# Antibody Fv design against a Variovorax MarR regulator

The site on this MarR family transcriptional regulator from Variovorax poses a mixed chemical problem. Its strands expose aromatic and aliphatic side chains, with acids, bases and proline-containing loops close by, so a binder has to cover nonpolar surface while accommodating the neighbouring charges.

Target sequence: MTMEYLRHFAEQKLPCETFAALEIDALRVLRDAELIMAFIPPQDAVGHDSVNDKSAMVLTITKKGRQALREAFQRAGITGV

Starting Fv: VH: QVQLVQSGAEVKKPGSSVKVSCKASGGDFSRSTISWVRQAPGQGLEWMGWIKPKYGKTNYAQKFQGRVIITADESSNTAYMELNSLKSEDTAVYYCAKIHRVYDDSNPYGSSDILLIWGQGTMVTVSS VL: DIVLTQTPLSLPVSLGDQASISCRSSQSVLNSNGSENLHWYLQKPGQSPKLLIYKASNRFSGVPDRFSGSGSGTDFTLKISRVEAEDLGVYFCSQVTDSIQFTFGAGTKLELK

A model of the two together, with the target as the first chain:
Amino acid sequence: MTMEYLRHFAEQKLPCETFAALEIDALRVLRDAELIMAFIPPQDAVGHDSVNDKSAMVLTITKKGRQALREAFQRAGITGV
Amino acid sequence: QVQLVQSGAEVKKPGSSVKVSCKASGGDFSRSTISWVRQAPGQGLEWMGWIKPKYGKTNYAQKFQGRVIITADESSNTAYMELNSLKSEDTAVYYCAKIHRVYDDSNPYGSSDILLIWGQGTMVTVSS
Amino acid sequence: DIVLTQTPLSLPVSLGDQASISCRSSQSVLNSNGSENLHWYLQKPGQSPKLLIYKASNRFSGVPDRFSGSGSGTDFTLKISRVEAEDLGVYFCSQVTDSIQFTFGAGTKLELK
């Protein structure tokens, strides 16, 4: 769930942008836990401007975020050969 | 990764026009807002305008209204800035930059807009 | 139109000095939602401008804590507690309106004595 989203964004070249509501919801949880740095629209930000559709920009995965990935996924499944 | 890559340097004569390109990658170009900013040699930054490709919506700085045309081609993820009736004072580096909104966590109205991702710049020289 | 006046325009320093740059707006940059719509960019030699401080006082990702922004309404300051060689370049303040129009200060060139 939320940790799977952290893994997904850790695999992307940053900065990266998402307009997907489920991803944005997960990013709020991850930012609040200090696992990422990102610019994220608030949950209730609807239709107040015409400059952008609502999007989040993921800037970096924090040191805490990378540690959390190690603890959650153990890395063993990634080495695959 | 969101990136902007601009066309190469141009030399133009007074009275002509220039069209600079800005190719976007690593994001959703149609939903982005692409701005143009110029910088004369040794001078500060001047905002020229922006476009949101999805709606074809543009906004121009008053100084450039009537002289600048900003367009977008969604099929190539490319924004264009065309400046007409060039004069020597139009000699500058022209940047494209992607606008992004920054928000307060607890107040959806506590937002602002920044120029977050910048192209490398395109030198346009206007000389007789 | 909102005019941003930066002082000084040139700021010669030695490495390790403190530096202070002022940006004064002709009108309040407080938007209708209470946010200070004033931002700082650094343009290093030969590079595009990069965001440094947003909404008066928020450091952008990766910006060292020796940089701090302060101020409200019309009067804003950027401070560097100990200047390093990588800090040299031109600093611009910028404002954005509720209708998403930008203006910039003239810039402050931070350079070695």

Nothing here is measured in a lab: structures and outcomes alike are computed predictions. Binder residues are marked VH or VL and numbered sequentially along each chain, not by an antibody scheme. Each step mutates the parent sequence, meaning the best design so far.

Step 1. VH Y103->T/P108->G/I114->T shrinks three CDR-H3 side chains. In the parent, VH Y103 lies against target I40, P41 and P42, VH P108 against target P42, and VH I114 against target F39. With these applied, predicted binding is reduced, and the parent stays. VH T103 only grazes the target, the other two lose steady contact, and the salt bridge from VH K52 to target D53 disappears. Lost nonpolar coverage is the likely cost.

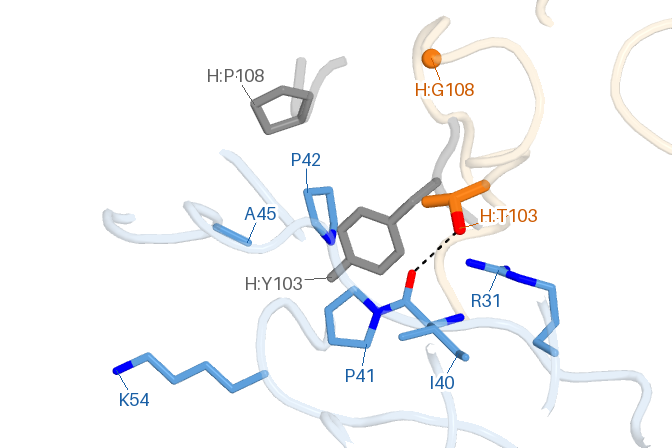
VH Y103->T/P108->G near target I40, P41 and P42, with old side chains gray, new ones orange and target residues blue. Dashes in these pictures mark polar contacts in a single prediction; a bond that most other predictions lack is treated as absent in the text.

Step 2. Logged VH G110->A and VL L30->V/N37->S, at CDR-H3 and CDR-L1 positions with no steady target contact. Predicted affinity improves, and this becomes the parent sequence. The new residues also stay off the target, but VH Y103 now reaches target F39 and VH Y109 meets target P42. The effect seems indirect, perhaps because alanine restricts the CDR-H3 backbone, although the VL mutations could equally contribute.

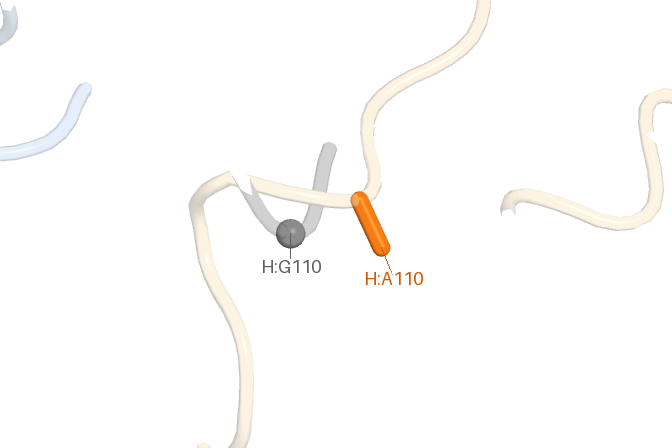
VH G110->A, with no target residue close enough to draw.

Step 3. The mutations are VH R31->F/K54->R/R101->N. VH R31 rests on target F19 and D53, VH K54 forms a salt bridge with that aspartate, and VH R101 brushes target F39 and D49. This binder is predicted to underperform the parent by a wide margin and is dropped. It cannot be placed reliably on the target, so its contacts offer no explanation. Removing positive charge near target acids is one possibility.

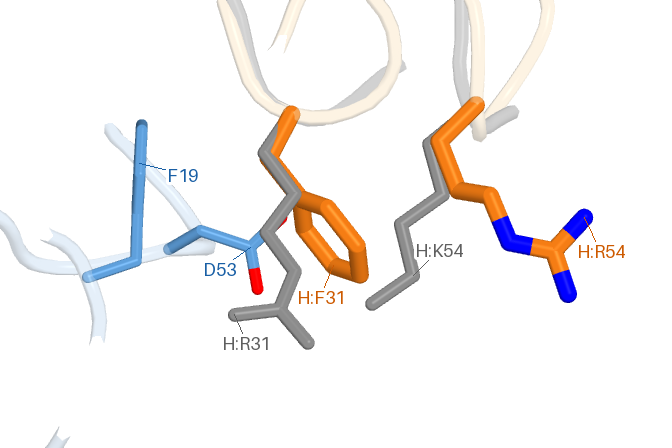
VH R31->F/K54->R laid onto the parent's pose, beside target F19 and D53.

Step 4. VH R101->P replaces the arginine that skims target F39 and D49, and VL D98->T changes a CDR-L3 residue without steady contact. With both applied, predicted binding is enhanced, and both are carried forward. VH P101 only brushes target F39 and K54. Hydrogen bonds appear from VH Q1 to the target L14 backbone and from the VH D28 backbone to target E17, while VH R31 loses its packing against target D53. Proline may favor a useful loop shape, but its effect is not isolated.

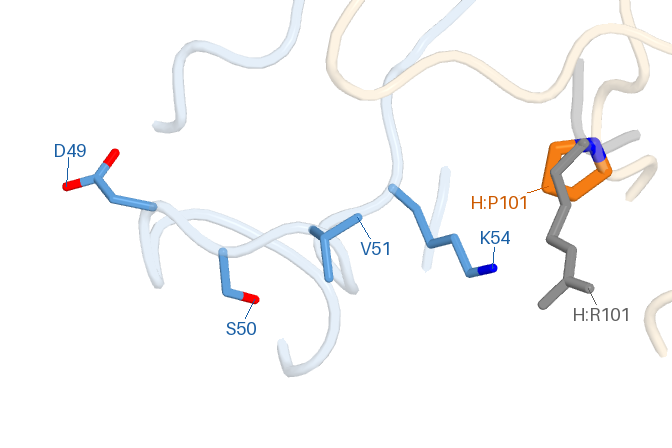
VH R101->P near target D49, S50, V51 and K54.

Step 5. Logged VH D28->S/Y109->G and VL S61->L. VH D28 contacts target E17 and F19, VH Y109 covers target P42 and hydrogen-bonds to target D44, and VL S61 touches target M37 and L59. Predicted affinity worsens sharply, so the parent stands. VH S28 keeps only target F19, and VH G109 holds nothing steadily. VL L61 adds target T60, which apparently cannot offset the missing ring and hydrogen bonds.

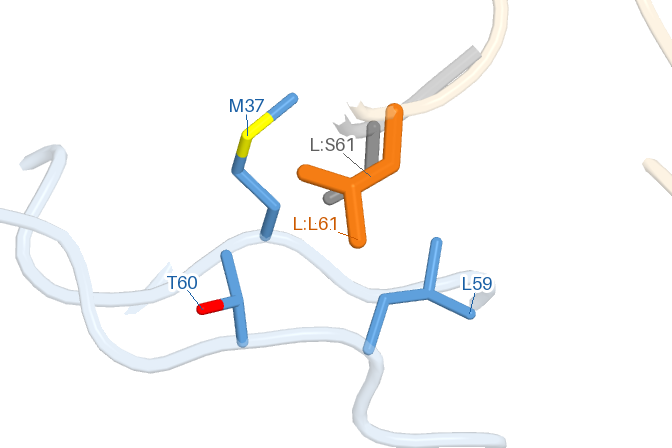
VL S61->L beside target M37, L59 and T60.

Step 6. VH Y103->I/I117->V comes with VL F60->I. VH Y103 spans target F39 through P42, VH I117 grazes target P15, and VL F60 in CDR-L2 sits on target F39 and L59. This binder is expected to fall far short of the parent and is set aside. VH I103 reaches only the two target prolines, and VH D28 loses its bond to target E17. VL I60 keeps both partners. Branched side chains may cover this surface less well than flat rings.

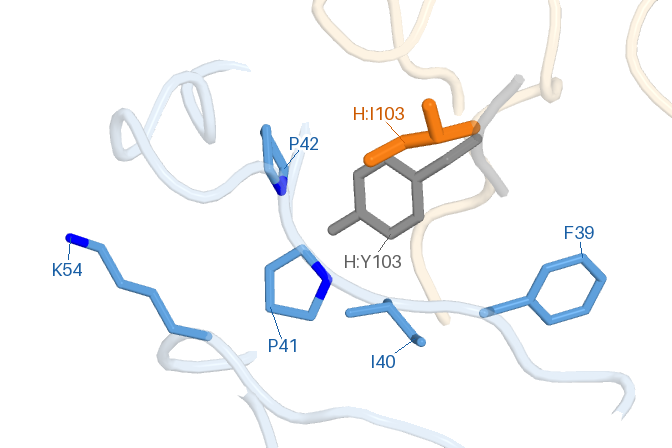
VH Y103->I beside target F39, I40, P41 and P42.

Step 7. The mutations are VH R31->W/S32->Q/Y103->H. In CDR-H1, VH R31 touches target F19 and pairs with target D53, while VH S32 skims target E17. VH Y103 lies along target F39 through P42. With these applied, modelled binding is greatly reduced, and the parent stays. VH Q32 gains a hydrogen bond to target E17, but VH W31 cannot form the salt bridge and VH H103 retains only target P42. These losses probably outweigh the gain.

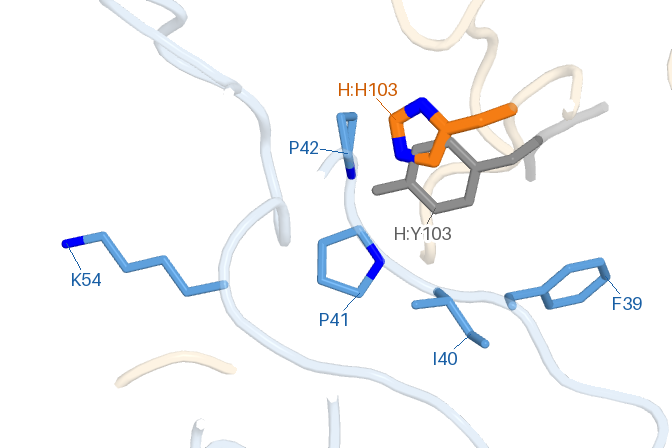
VH Y103->H beside target F39, I40, P41 and P42.

Step 8. Logged VH D105->Y/P108->V/Y109->V. VH D105 forms a salt bridge with R31 on a target helix, VH P108 and Y109 share target P42, and that tyrosine also bonds to target D44. Computed affinity worsens greatly, and nothing is kept. VH Y105 lies against target R31 and hydrogen-bonds to the target A38 backbone, but the charge pair is gone and both valines largely leave the target. Valine may be too short to stand in for VH Y109.

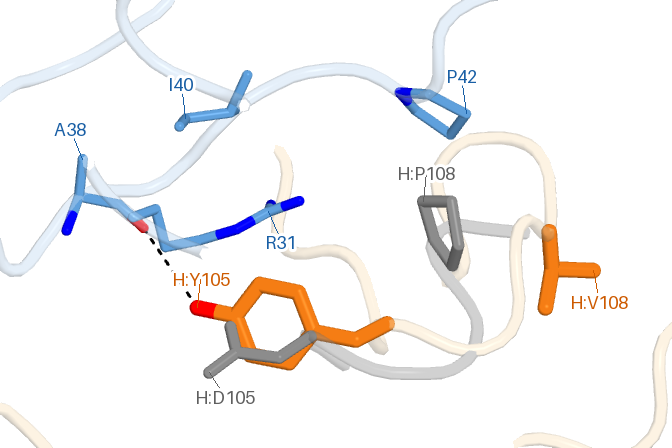
VH D105->Y/P108->V near target R31, A38, I40 and P42.

Step 9. The mutations are VH Y55->S/Y109->W/I117->V. VH Y55 in CDR-H2 rests on target V51, VH Y109 engages target P42 and D44, and VH I117 brushes target P15. This binder is predicted to trail the parent by far and is dropped. VH W109 extends its packing to target A45 but lacks the hydrogen bond to target D44, and VH S55 loses contact. A larger ring may be no substitute for the tyrosine hydroxyl, though the other mutations cloud this reading.

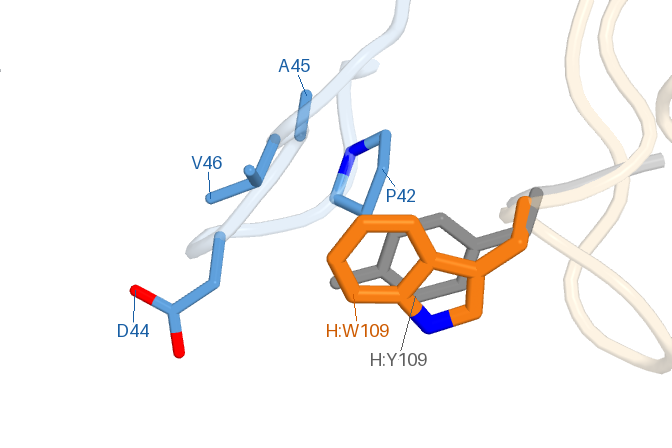
VH Y109->W near target P42, D44, A45 and V46.

Step 10. VH R31->V/S32->R moves an arginine one place along CDR-H1, from a position contacting target F19 and D53 to one grazing target E17. With this pair applied, expected binding is much weaker, and the parent stands. Neither new residue holds a steady contact, and VH Q1, D28 and Y55 lose interactions with target K13, E17 and V51 respectively. Placement of the arginine seems to matter more than the loop's net charge.

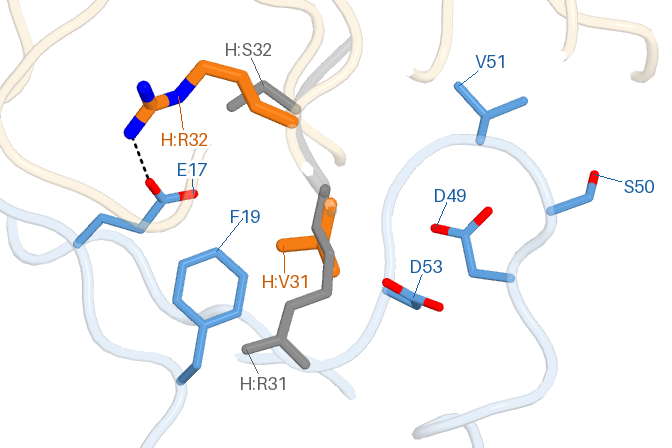
VH R31->V/S32->R near target E17, F19 and D53.

Step 11. Logged VH R31->F/P108->K/L116->S. VH R31 meets target F19 and D53, VH P108 meets target P42, and VH L116 covers target F39 and M57. Predicted affinity falls steeply, and the set is discarded. VH F31 keeps target F19 without the salt bridge, while VH K108 and S116 make only glancing contact. The binder shifts, and VH Q1 loses its bonds to target K13 and L14. Putting serine over the nonpolar strands plausibly helps unseat it.

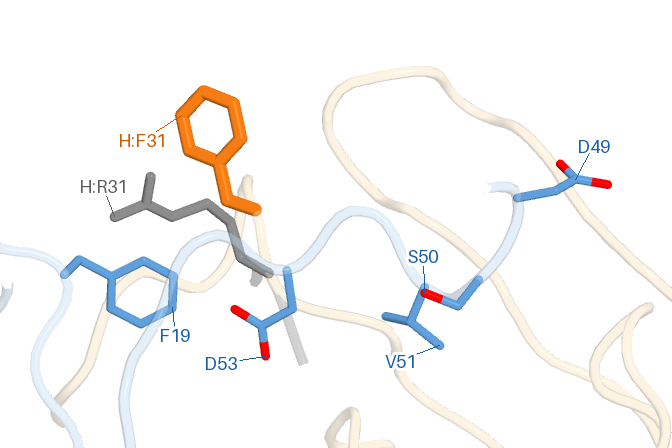
VH R31->F near target F19, V51 and D53.

Step 12. VH P101->R/V102->F restores arginine where proline skims target F39 and K54, and enlarges the valine resting on target F39. This binder is computed to underperform the parent severely and is not kept. VH F102 still touches target F39 and VH R101 has no steady partner, while VH Q1 and V2 lose their hydrogen bonds to the target K13 to P15 backbone. Added bulk or the loss of proline may alter how the Fv sits.

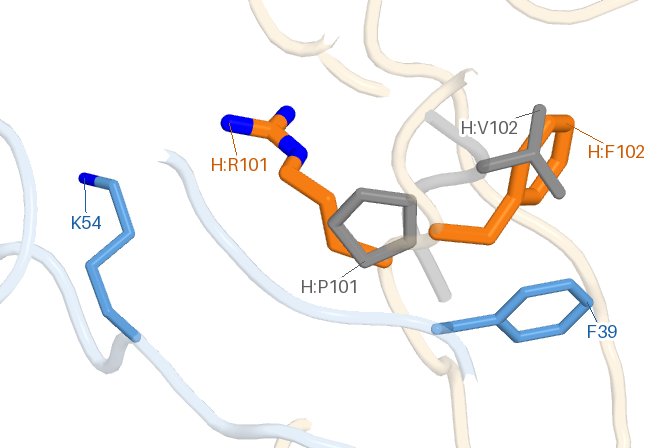
VH P101->R/V102->F beside target F39 and K54.

Step 13. VH Y103->R/P108->L and VL F60->W change two residues on the target F39 to P42 stretch and the ring against target F39 and L59. With these applied, predicted binding is greatly reduced, and the parent stays. No dependable arrangement of the complex emerges, so any reason is tentative. Arginine may be poorly suited to this largely nonpolar stretch.

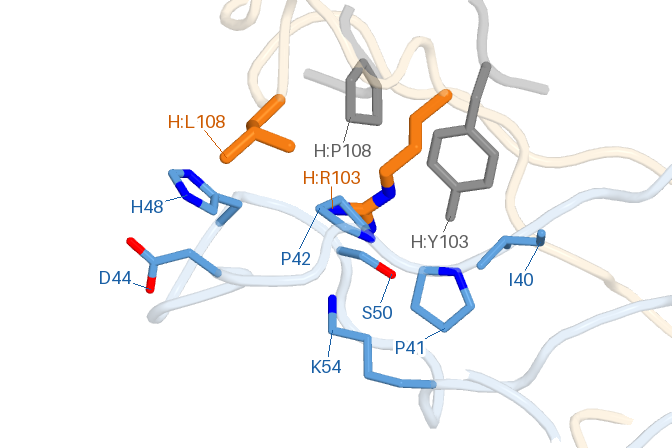
VH Y103->R/P108->L with target I40, P41, P42 and D44.

Step 14. Logged VH K54->N/K98->H/Y103->M. VH K54 touches target V51, VH K98 forms a salt bridge with target E17, and VH Y103 spans target F39 through P42. Modelled affinity worsens sharply, and nothing is carried forward. VH N54 loses contact, VH H98 offers only a hydrogen bond to the glutamate, and VH M103 misses both target prolines. The lost charge pair and thinner coverage probably both contribute.

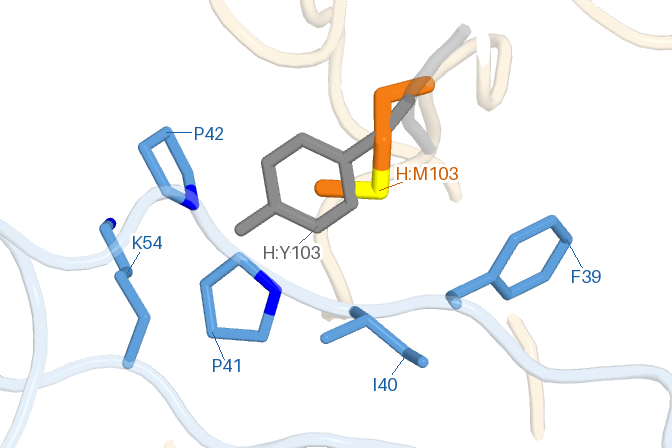
VH Y103->M beside target F39, I40, P41 and P42.

Step 15. VH P108->E/I117->D and VL S61->D introduce three acids. The old residues respectively rest on target P42, graze target P15, and touch target M37 and L59. This binder is predicted to underperform the parent and is dropped. VH E108 keeps target P42, but VH D117 loses contact and VL D61 only skims target L59 and T60. The binder shifts, and VH Q1 and V2 lose their bonds to the target backbone. Carboxylates are likely costly to desolvate beside nonpolar residues.

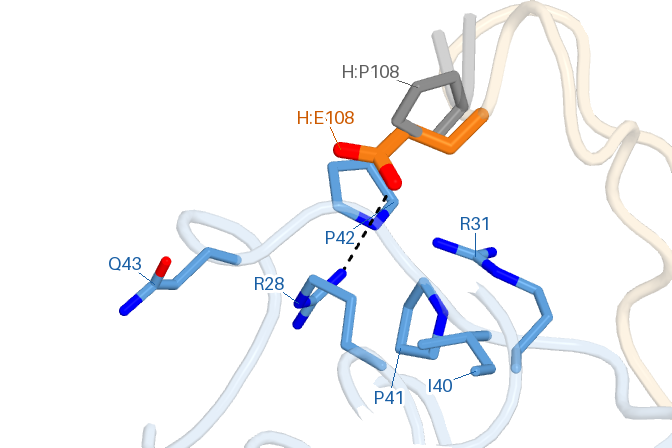
VH P108->E near target R28, R31, P41 and P42.

Step 16. VH R31->G/D105->E alters two charge pairs, VH R31 with target D53 and VH D105 with target R31. With both applied, computed binding is far weaker, and the parent stands. VH G31 leaves target F19 and only brushes target N52 and D53. VH E105 has no steady contact despite keeping its charge. Side-chain length may matter there, although losing the arginine could explain the result alone.

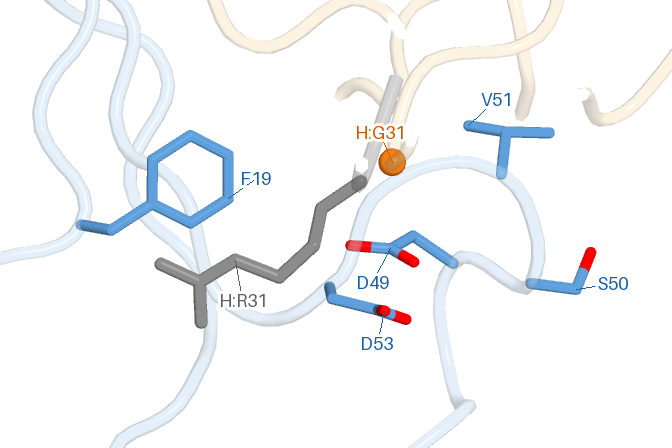
VH R31->G near target F19, V51 and D53.

Step 17. Logged VH S106->Y and VL T98->E/I100->L, at CDR-H3 and CDR-L3 positions with no steady contact in the parent. Predicted affinity improves, and all three are kept. VH Y106 lightly touches D32 on a target helix, and the VL residues stay off the target. These contacts do not explain the gain.

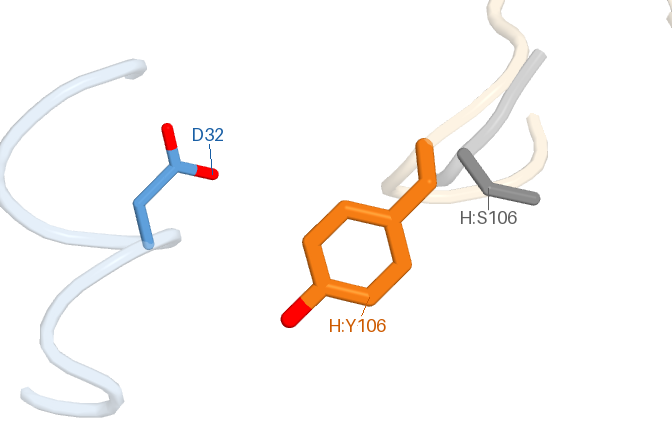
VH S106->Y beside target D32.

The design from step 17 is the best overall, with predicted binding far better than the start. Relative to the starting Fv, it carries VH R101->P/S106->Y/G110->A and VL L30->V/N37->S/D98->E/I100->L.

Final Fv: VH: QVQLVQSGAEVKKPGSSVKVSCKASGGDFSRSTISWVRQAPGQGLEWMGWIKPKYGKTNYAQKFQGRVIITADESSNTAYMELNSLKSEDTAVYYCAKIHPVYDDYNPYASSDILLIWGQGTMVTVSS VL: DIVLTQTPLSLPVSLGDQASISCRSSQSVVNSNGSESLHWYLQKPGQSPKLLIYKASNRFSGVPDRFSGSGSGTDFTLKISRVEAEDLGVYFCSQVTESLQFTFGAGTKLELK

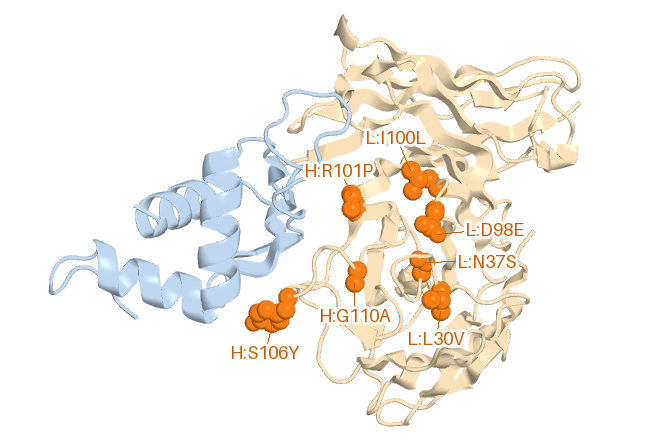
The final complex, with the target pale blue, the binder pale orange and side chains that differ from the start as orange spheres.

The predictions favor aromatic and aliphatic cover for the target's nonpolar strands. VH V102, Y103 and L116 and VL Y54 and F60 surround target F39. VH V2, H100 and L116 meet target M57, and the small, neutral VL S61 sits by target M37 and L59. On the adjoining loop, they favor tyrosine at VH 103 to span target F39 through P42, proline at VH 108 against target P42, and tyrosine at VH 109 for both packing and a hydrogen bond to target D44.

Around this core, the favored polar partners are VH K98 for target E17, VH D105 for target R31, and the VH Q1 and V2 backbone for that of target K13 and P15. VH K54 and Y55 cover target V51, and VH D28 and R31 lie against target F19. Every variant replacing VH R31 is predicted to bind far worse, although its salt bridge to target D53 is absent from the final model, so charge pairing may be only part of its role.

The predictions disfavor sets that replace the contacting tyrosines, remove the interface charges, put acids beside nonpolar patches or disturb the VH N-terminal hydrogen bonds. Since every step combines mutations, these preferences for single positions remain inferences. All the predicted gains come from keeping the main contact residues and varying positions that touch the target lightly or not at all.